# Designing a minibinder against a bacterial relaxase/mobilization nuclease domain-containing protein

Target sequence: MANIKFIAVSRSLSGILDYVTNREKTVERLISGVNCVAQTAQDEFEAVKKQFHKTDGRSYYHIVQAFAPDDPLDFDTAHEIGLKFAKYFKGYQCVVVTHMNTAHIHNHIIMNSVNFKNGQKFHQSAREMQQAK

Starting binder: NIKKLFKEVYELLKELREEAKKSPELEKKFNDLDEEYNETKANYKMLKKEYKEVSSPGMKFIYQEAFKFSKYLLKRSKRFLKEIKKELKELQ

The two are predicted to dock like this:
Amino acid sequence: MANIKFIAVSRSLSGILDYVTNREKTVERLISGVNCVAQTAQDEFEAVKKQFHKTDGRSYYHIVQAFAPDDPLDFDTAHEIGLKFAKYFKGYQCVVVTHMNTAHIHNHIIMNSVNFKNGQKFHQSAREMQQAK
Amino acid sequence: NIKKLFKEVYELLKELREEAKKSPELEKKFNDLDEEYNETKANYKMLKKEYKEVSSPGMKFIYQEAFKFSKYLLKRSKRFLKEIKKELKELQ
Repeated sequence: MANIKFIAVSRSLSGILDYVTNREKTVERLISGVNCVAQTAQDEFEAVKKQFHKTDGRSYYHIVQAFAPDDPLDFDTAHEIGLKFAKYFKGYQCVVVTHMNTAHIHNHIIMNSVNFKNGQKFHQSAREMQQAK
Repeated sequence: NIKKLFKEVYELLKELREEAKKSPELEKKFNDLDEEYNETKANYKMLKKEYKEVSSPGMKFIYQEAFKFSKYLLKRSKRFLKEIKKELKELQ
């Protein structure tokens, strides 16, 4: 069973990406892009926002998905669960990072707020539906 | 400890606000950091308020990770503001 929280982030995209991809907390195979390349995700997220003229607000979502300490998961399985969760949000770019050196195995999912297909902003009702899961 | 970081970053912002106006490039960097500080402070306050009502160990862990991120941002902002201060001295 996993606990999940969505945190809206308006300004700190480079900061959150730097923080979650730190090699002390993760390894390369546990850093993935969904609809983007993880290493260039900041530029790719900003390009989509510029394409649809939604650069105001600078909203991104920081999602933390934490697994119970007694959950019989390995890190690769936890990462695949994070990828599956991120792919649920059709049309959004995500970076998924699994952190290993803590009391709880957990995923950081950094999601763009603007749909790359049609420019729609992600809104709370979709987030609330995922929190119920 | 995070309260000390908030104070240190606030004092640097206060110290440099007028001086940063001397350079359009440095003023933009300063304004970005000022806005990030305000957002970090607002988010931290909201998360601390929510944390008071959290009983689940899994949710407590998630909030603690968010607090670590706030601390990381403040340390990074402090470093960038010190760099702006150095660059402003070199313009004189």

All structures and effects described here came from computer prediction, and none was confirmed by experiment.

## Round 1: Glu35Asp

Glu35Asp scored about level with the baseline, which was the starting design. Glu35, in the binder's second helix, lay against the target's loop residue Arg11 and formed a salt bridge with it. Aspartate carries the same negative charge on a side chain one carbon shorter, and it kept both interactions. The arginine was apparently within reach of either acid. The change was not kept.

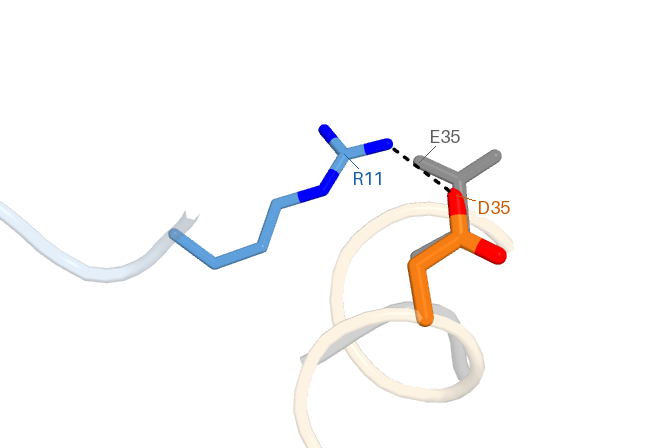
Glu35Asp beside the target's Arg11, with the old side chain in gray, the new one in orange and target residues in blue. Here and below, any dashes link polar atoms that lie close in one sampled model; only those that persist from model to model count as bonds in the text.

## Round 2: Arg76Val

With Arg76Val, the design scored far below the baseline. Arg76, in the binder's third helix, had donated a hydrogen bond to Ser14 in a target helix. Valine made no consistent contact with the target, and the binder's Met59 also lost its packing against the target's Lys5. A short, nonpolar side chain has neither the reach nor the donor groups of arginine, which probably accounted for the drop. Arg76 stayed.

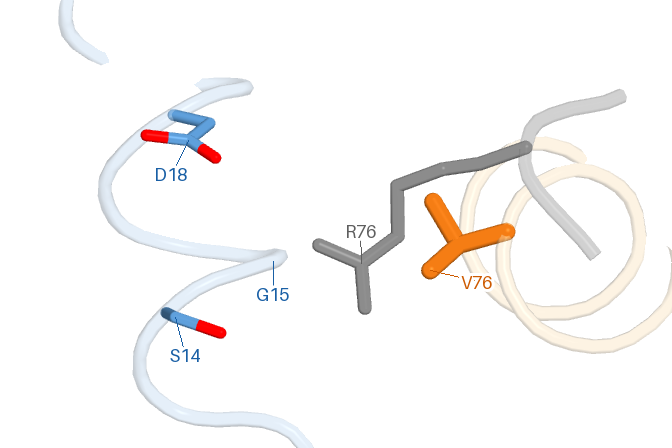
Arg76Val with the target's Ser14, Gly15 and Asp18.

## Round 3: Glu39Asp

Glu39Asp made no appreciable difference to the score. From the second helix, Glu39 had hydrogen-bonded to the backbone of the target's Ser10 and Arg11 and to the Ser10 side chain, while resting against both residues. The shorter aspartate retained only the packing on Ser10. These hydrogen bonds may have contributed little overall, since polar groups on an exposed loop can bond to water instead. The baseline kept its glutamate.

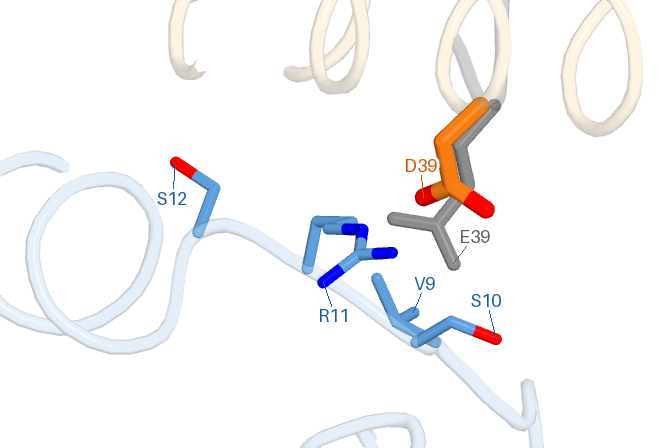
Glu39Asp next to target residues Val9, Ser10, Arg11 and Ser12.

## Round 4: Glu35Gln

The Glu35Gln variant scored much the same as the baseline. Glutamine has roughly the shape of glutamate without the charge, so the salt bridge to the target's Arg11 became a neutral hydrogen bond while the packing remained. Together with round 1, this suggested that a polar partner for Arg11 did not have to be charged. The change was set aside.

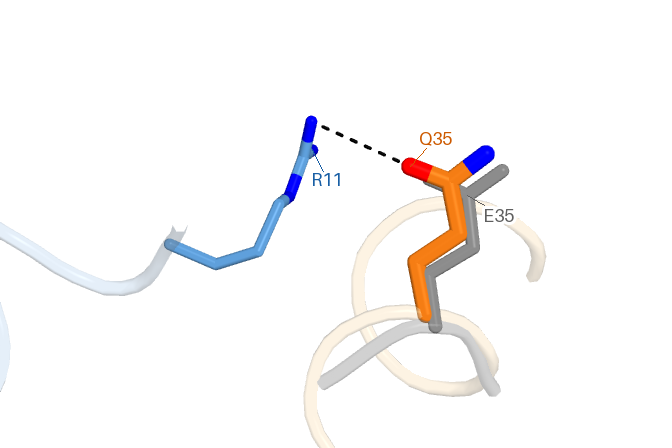
Glu35Gln and the target's Arg11.

## Round 5: Glu39Lys

Reversing the charge with Glu39Lys left the score essentially unchanged. Of glutamate's contacts with the target loop, lysine preserved a hydrogen bond to the Ser10 backbone and the packing on Arg11.

The neighboring binder residues rearranged. Glu35 lost its salt bridge to Arg11, Asn43 began to touch and hydrogen-bond to that arginine, and Glu36 moved its hydrogen bond from the side chain of the target's Ser12 to its backbone. The loop seemed able to accept several roughly equivalent polar arrangements. Glu39 was retained.

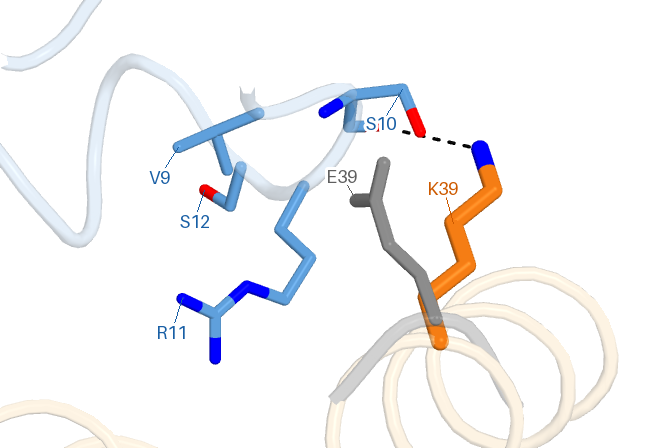
Glu39Lys alongside the target loop around Ser10, Arg11 and Ser12.

## Round 6: Ala66Leu

Ala66Leu scored above the baseline. The binder's Ala66, in the third helix, had only grazed the target's Ile7. Leucine reached far enough to pack against both Ile7 and Val64, two nonpolar strand residues, and likely helped by covering hydrophobic surface that alanine had left underused.

Elsewhere, the binder's Phe69 gained contact with the target's His62, and the binder's Tyr72 with the target's Asp18. At the target loop, binder Glu39 traded its hydrogen bond to the Ser10 side chain for one to Ser12, which binder Glu36 released. The Leu66 design became the baseline.

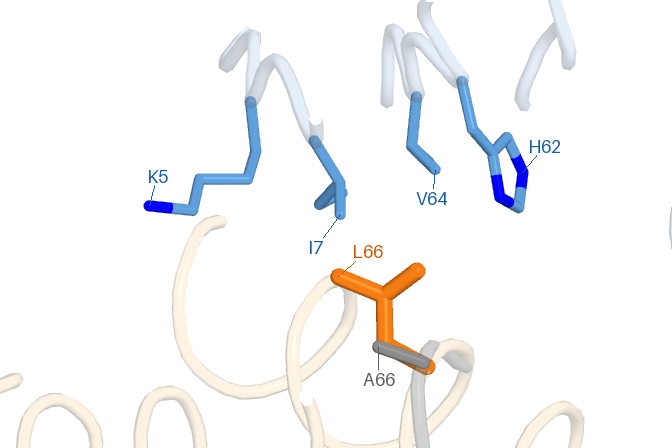
Ala66Leu among the target's Lys5, Ile7, His62 and Val64.

## Round 7: Asn43Lys

Asn43Lys scored on a par with the new baseline. Asn43, in the second helix, had been at the fringe of the target strand containing Ile7, Ala8 and Val9. The longer lysine lay against Ile7 and hydrogen-bonded to the backbone of Ala8, while the binder's Phe69 lost contact with the target's His62. The cost of fixing a flexible side chain in place may have offset the new interactions. Asn43 remained.

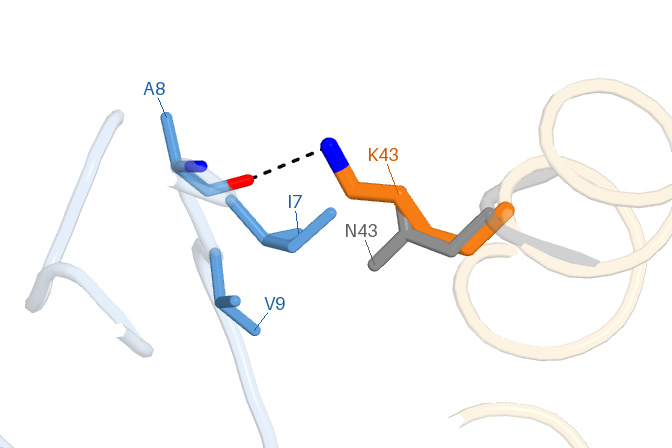
Asn43Lys by the target's Ile7, Ala8 and Val9.

## Round 8: Arg76Met

Arg76Met scored below the baseline. In the Leu66 design, Arg76 hydrogen-bonded to the target's Ser14, packed on Gly15 and formed a salt bridge with Asp18. Methionine held none of these contacts. Binder residues Phe69 and Tyr72 also lost the contacts gained in round 6, while the target's Ser12 exchanged Glu39 for Glu36 as its hydrogen-bond partner and gained packing from the binder's Leu73.

Methionine is long and flexible but, like valine, nonpolar. The two results suggested that length alone was insufficient and that arginine's charged, hydrogen-bonding tip mattered. The change was dropped.

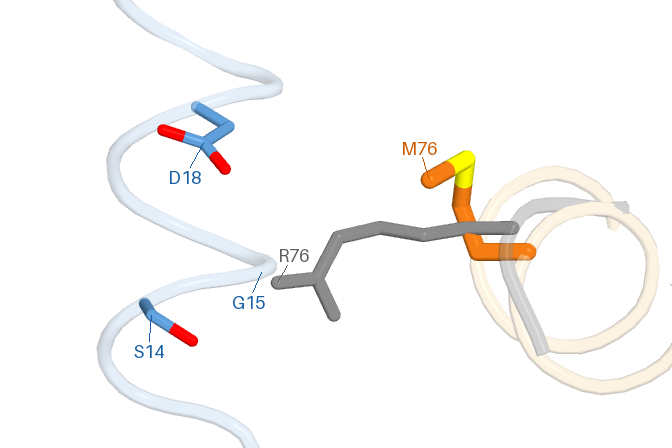
Arg76Met facing the target's Ser14, Gly15 and Asp18.

## Round 9: Leu66Glu

Leu66Glu put the score below the baseline. Glutamate still touched the target's Ile7 and added a hydrogen bond to His62, but it gave up leucine's packing on Val64. The binder's Phe69 and Tyr72 lost their contacts with His62 and Asp18 respectively, and the hydrogen bond to the target's Ser12 passed from Glu39 to Glu36. Placing a carboxylate beside nonpolar residues strips away some of its water, a cost the new bond probably did not repay. Leu66 was kept.

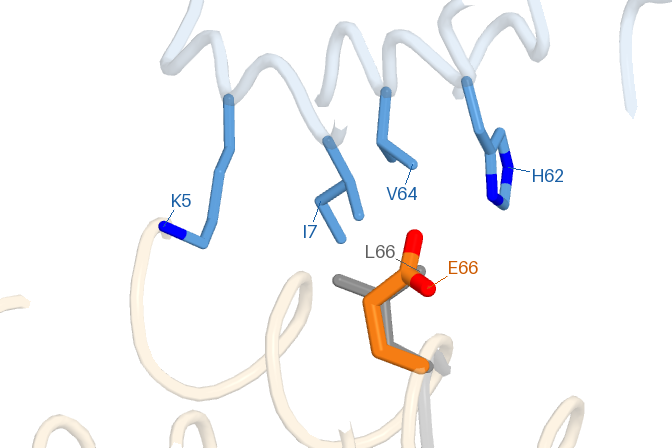
Leu66Glu with target residues Lys5, Ile7, His62 and Val64.

## Round 10: Tyr72Phe

Tyr72Phe scored neither clearly above nor clearly below the baseline. Tyr72, in the third helix, rested against Asp18 and Tyr19 of the target helix, and phenylalanine did the same. The two side chains differ only by a hydroxyl group, so the ring appeared sufficient for this contact. The baseline kept tyrosine.

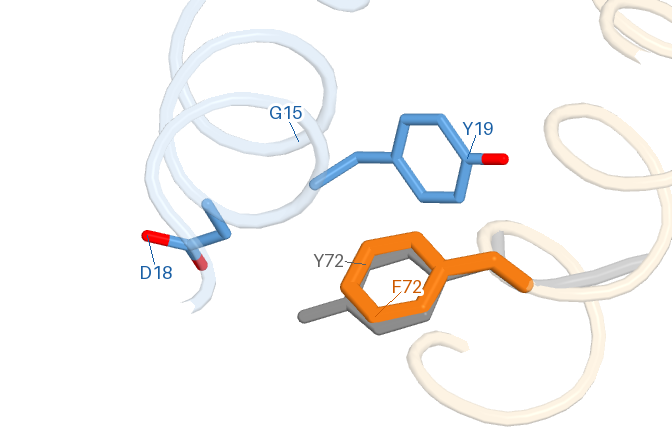
Tyr72Phe near the target's Gly15, Asp18 and Tyr19.

## Round 11: Glu50Gln

The score held roughly steady with Glu50Gln. Glu50, in the second helix, had formed a salt bridge with Lys5 on a target strand, and glutamine replaced it with a hydrogen bond. As at binder position 35, a neutral amide seemed an adequate partner for a basic target residue, perhaps because water weakens the attraction between exposed charges. The change was not adopted.

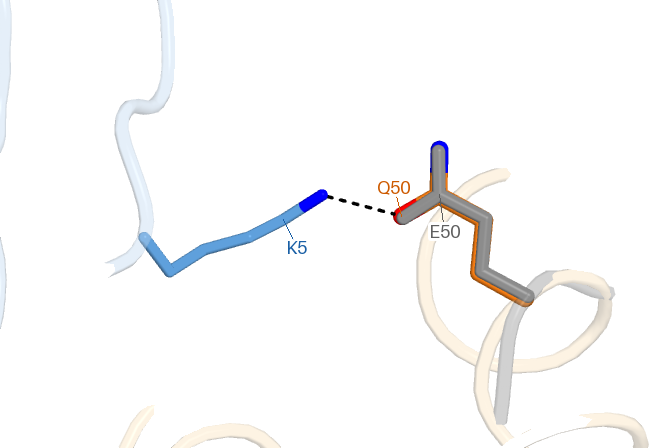
Glu50Gln and the target's Lys5.

## Round 12: Ile62Ser

Ile62Ser scored about even with the baseline. From the third helix, Ile62 had spread across the target's strand residues Asn3, Ile4, Lys5, Val64 and Ala66, whereas serine touched only Val64.

The binder's Leu47 gained packing on the target's Ile7, but its Tyr72 and Leu73 lost contact with the target's Asp18 and Gly15. At the target loop, binder Glu36 took over the Ser12 hydrogen bond as Glu39 returned to Ser10. These contacts did not readily explain why so much packing could be removed without penalty. Ile62 stayed.

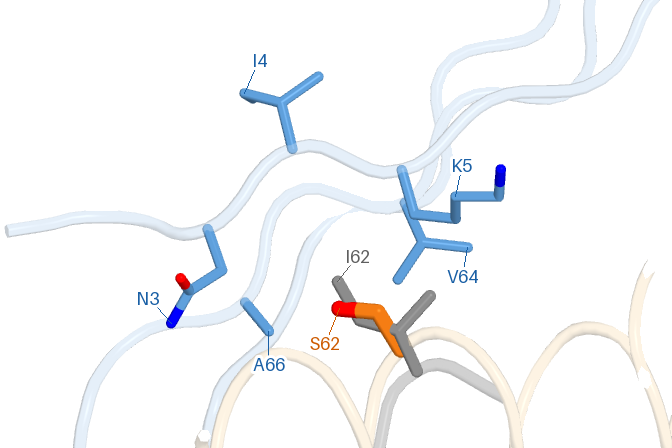
Ile62Ser over the target's Asn3, Ile4, Lys5, Val64 and Ala66.

## Round 13: Thr40Ser

Thr40Ser had no clear effect on the score. Thr40, in the second helix, only brushed the target's Ser12, and serine, which lacks threonine's methyl group, made no lasting target contact. There was presumably little interaction to lose at this edge of the interface. Threonine was retained.

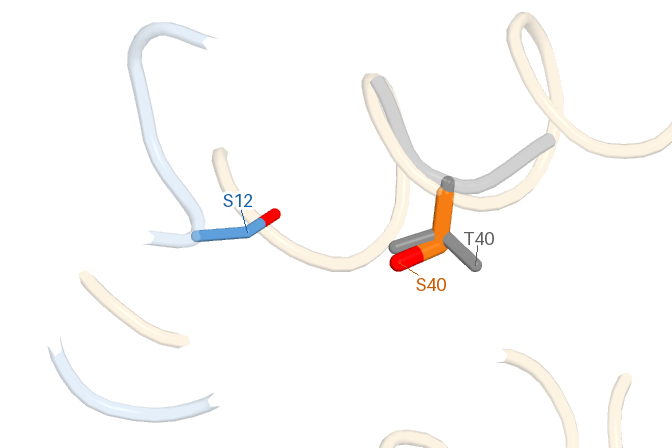
Thr40Ser near the target's Ser12.

## Round 14: Leu66Gln

With Leu66Gln, the design scored below the baseline. Like glutamate, glutamine touched the target's Ile7 and hydrogen-bonded to His62 but lost the packing on Val64. The binder's Phe69 came away from His62, and its Glu39 lost contact with the target's Val9 and ceded the Ser12 hydrogen bond to Glu36.

Because glutamine is neutral, charge alone was unlikely to explain round 9. Alanine, glutamate and glutamine had all scored below leucine, pointing to a preference for nonpolar bulk. Leu66 stayed in place.

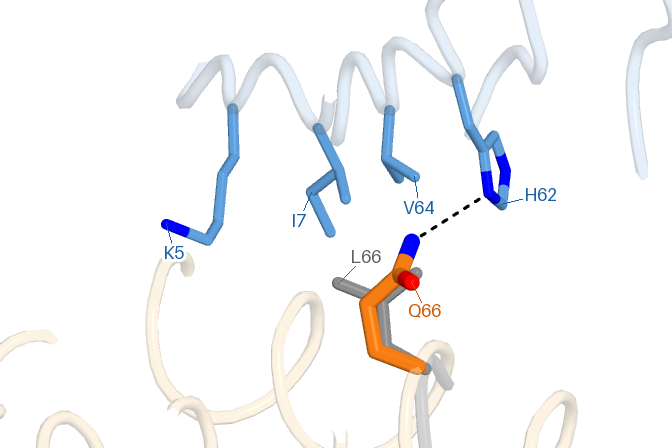
Leu66Gln amid the target's Lys5, Ile7, His62 and Val64.

## Round 15: Phe69Ile

The Phe69Ile variant scored above the baseline. Phe69, in the third helix, had contacted the target's Gly15, Ile16, Tyr19 and His62, while isoleucine packed only on Tyr19. The binder's Leu73 now reached the target's Ile16, although Tyr72 lost its packing on Asp18. At the target loop, binder Glu36 gained contact with Arg11, and Glu39 recovered its hydrogen bond to the Ser10 side chain.

The smaller side chain may have let the surrounding residues fit the target better, though the contacts did not establish this. Ile69 joined Leu66 in the baseline.

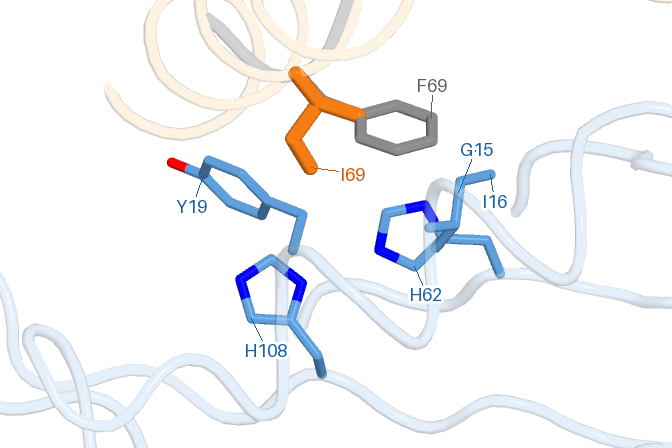
Phe69Ile with the target's Gly15, Ile16, Tyr19, His62 and His108.

## Round 16: Lys68Arg

Lys68Arg scored roughly level with the baseline. At this third-helix position, both basic side chains only skimmed the target's Tyr19. The binder's Glu65 shifted away from the target's His106, packing against Tyr19 and hydrogen-bonding to both Tyr19 and His108, while the binder's Phe61 lost contact with the target's Ala103. These exchanges apparently balanced out, and Lys68 was kept.

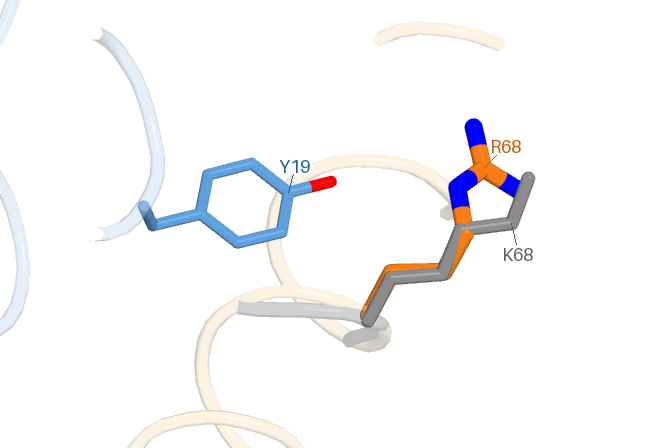
Lys68Arg beside the target's Tyr19.

## The final design

The best design carried Ala66Leu + Phe69Ile. It scored far above the starting design, and its interface was predicted with confidence.

Final binder: NIKKLFKEVYELLKELREEAKKSPELEKKFNDLDEEYNETKANYKMLKKEYKEVSSPGMKFIYQELFKISKYLLKRSKRFLKEIKKELKELQ

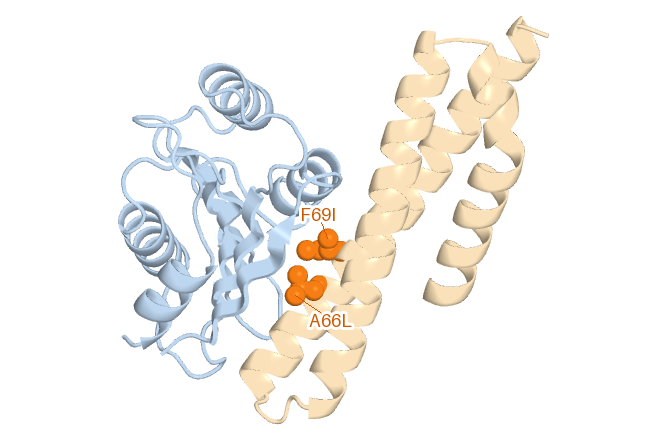
The whole final complex, with the target in pale blue, the binder in pale orange and the side chains that differ from the start as orange spheres.

## What the predictions favored for this target

The positions that mattered most lay on the binder's third helix. The predictions favored nonpolar bulk at 66, where leucine met the target's Ile7, and isoleucine over phenylalanine at 69, against the target's Tyr19. At 76 they favored arginine, which in the final model lay on the target's Gly15 and paired with Asp18. Either aromatic ring tried at 72 served beside Tyr19.

Binder residues Met59, Phe61, Tyr63 and Glu65 also met the target's strands, with Phe61 extending to the loop around His104, and Leu73 covered the target's Gly15 and Ile16. None was varied, so their requirements remained unknown. Ile62 packed broadly, yet serine was tolerated there.

The second helix supplied more forgiving polar contacts, with positions 35 and 39 facing the target loop around Arg11 and position 50 facing Lys5. Each accepted the other polar side chains tried, without gain.

The choices to avoid, according to the predictions, were a small or polar side chain at binder position 66, even one offering a hydrogen bond, and a nonpolar replacement for Arg76.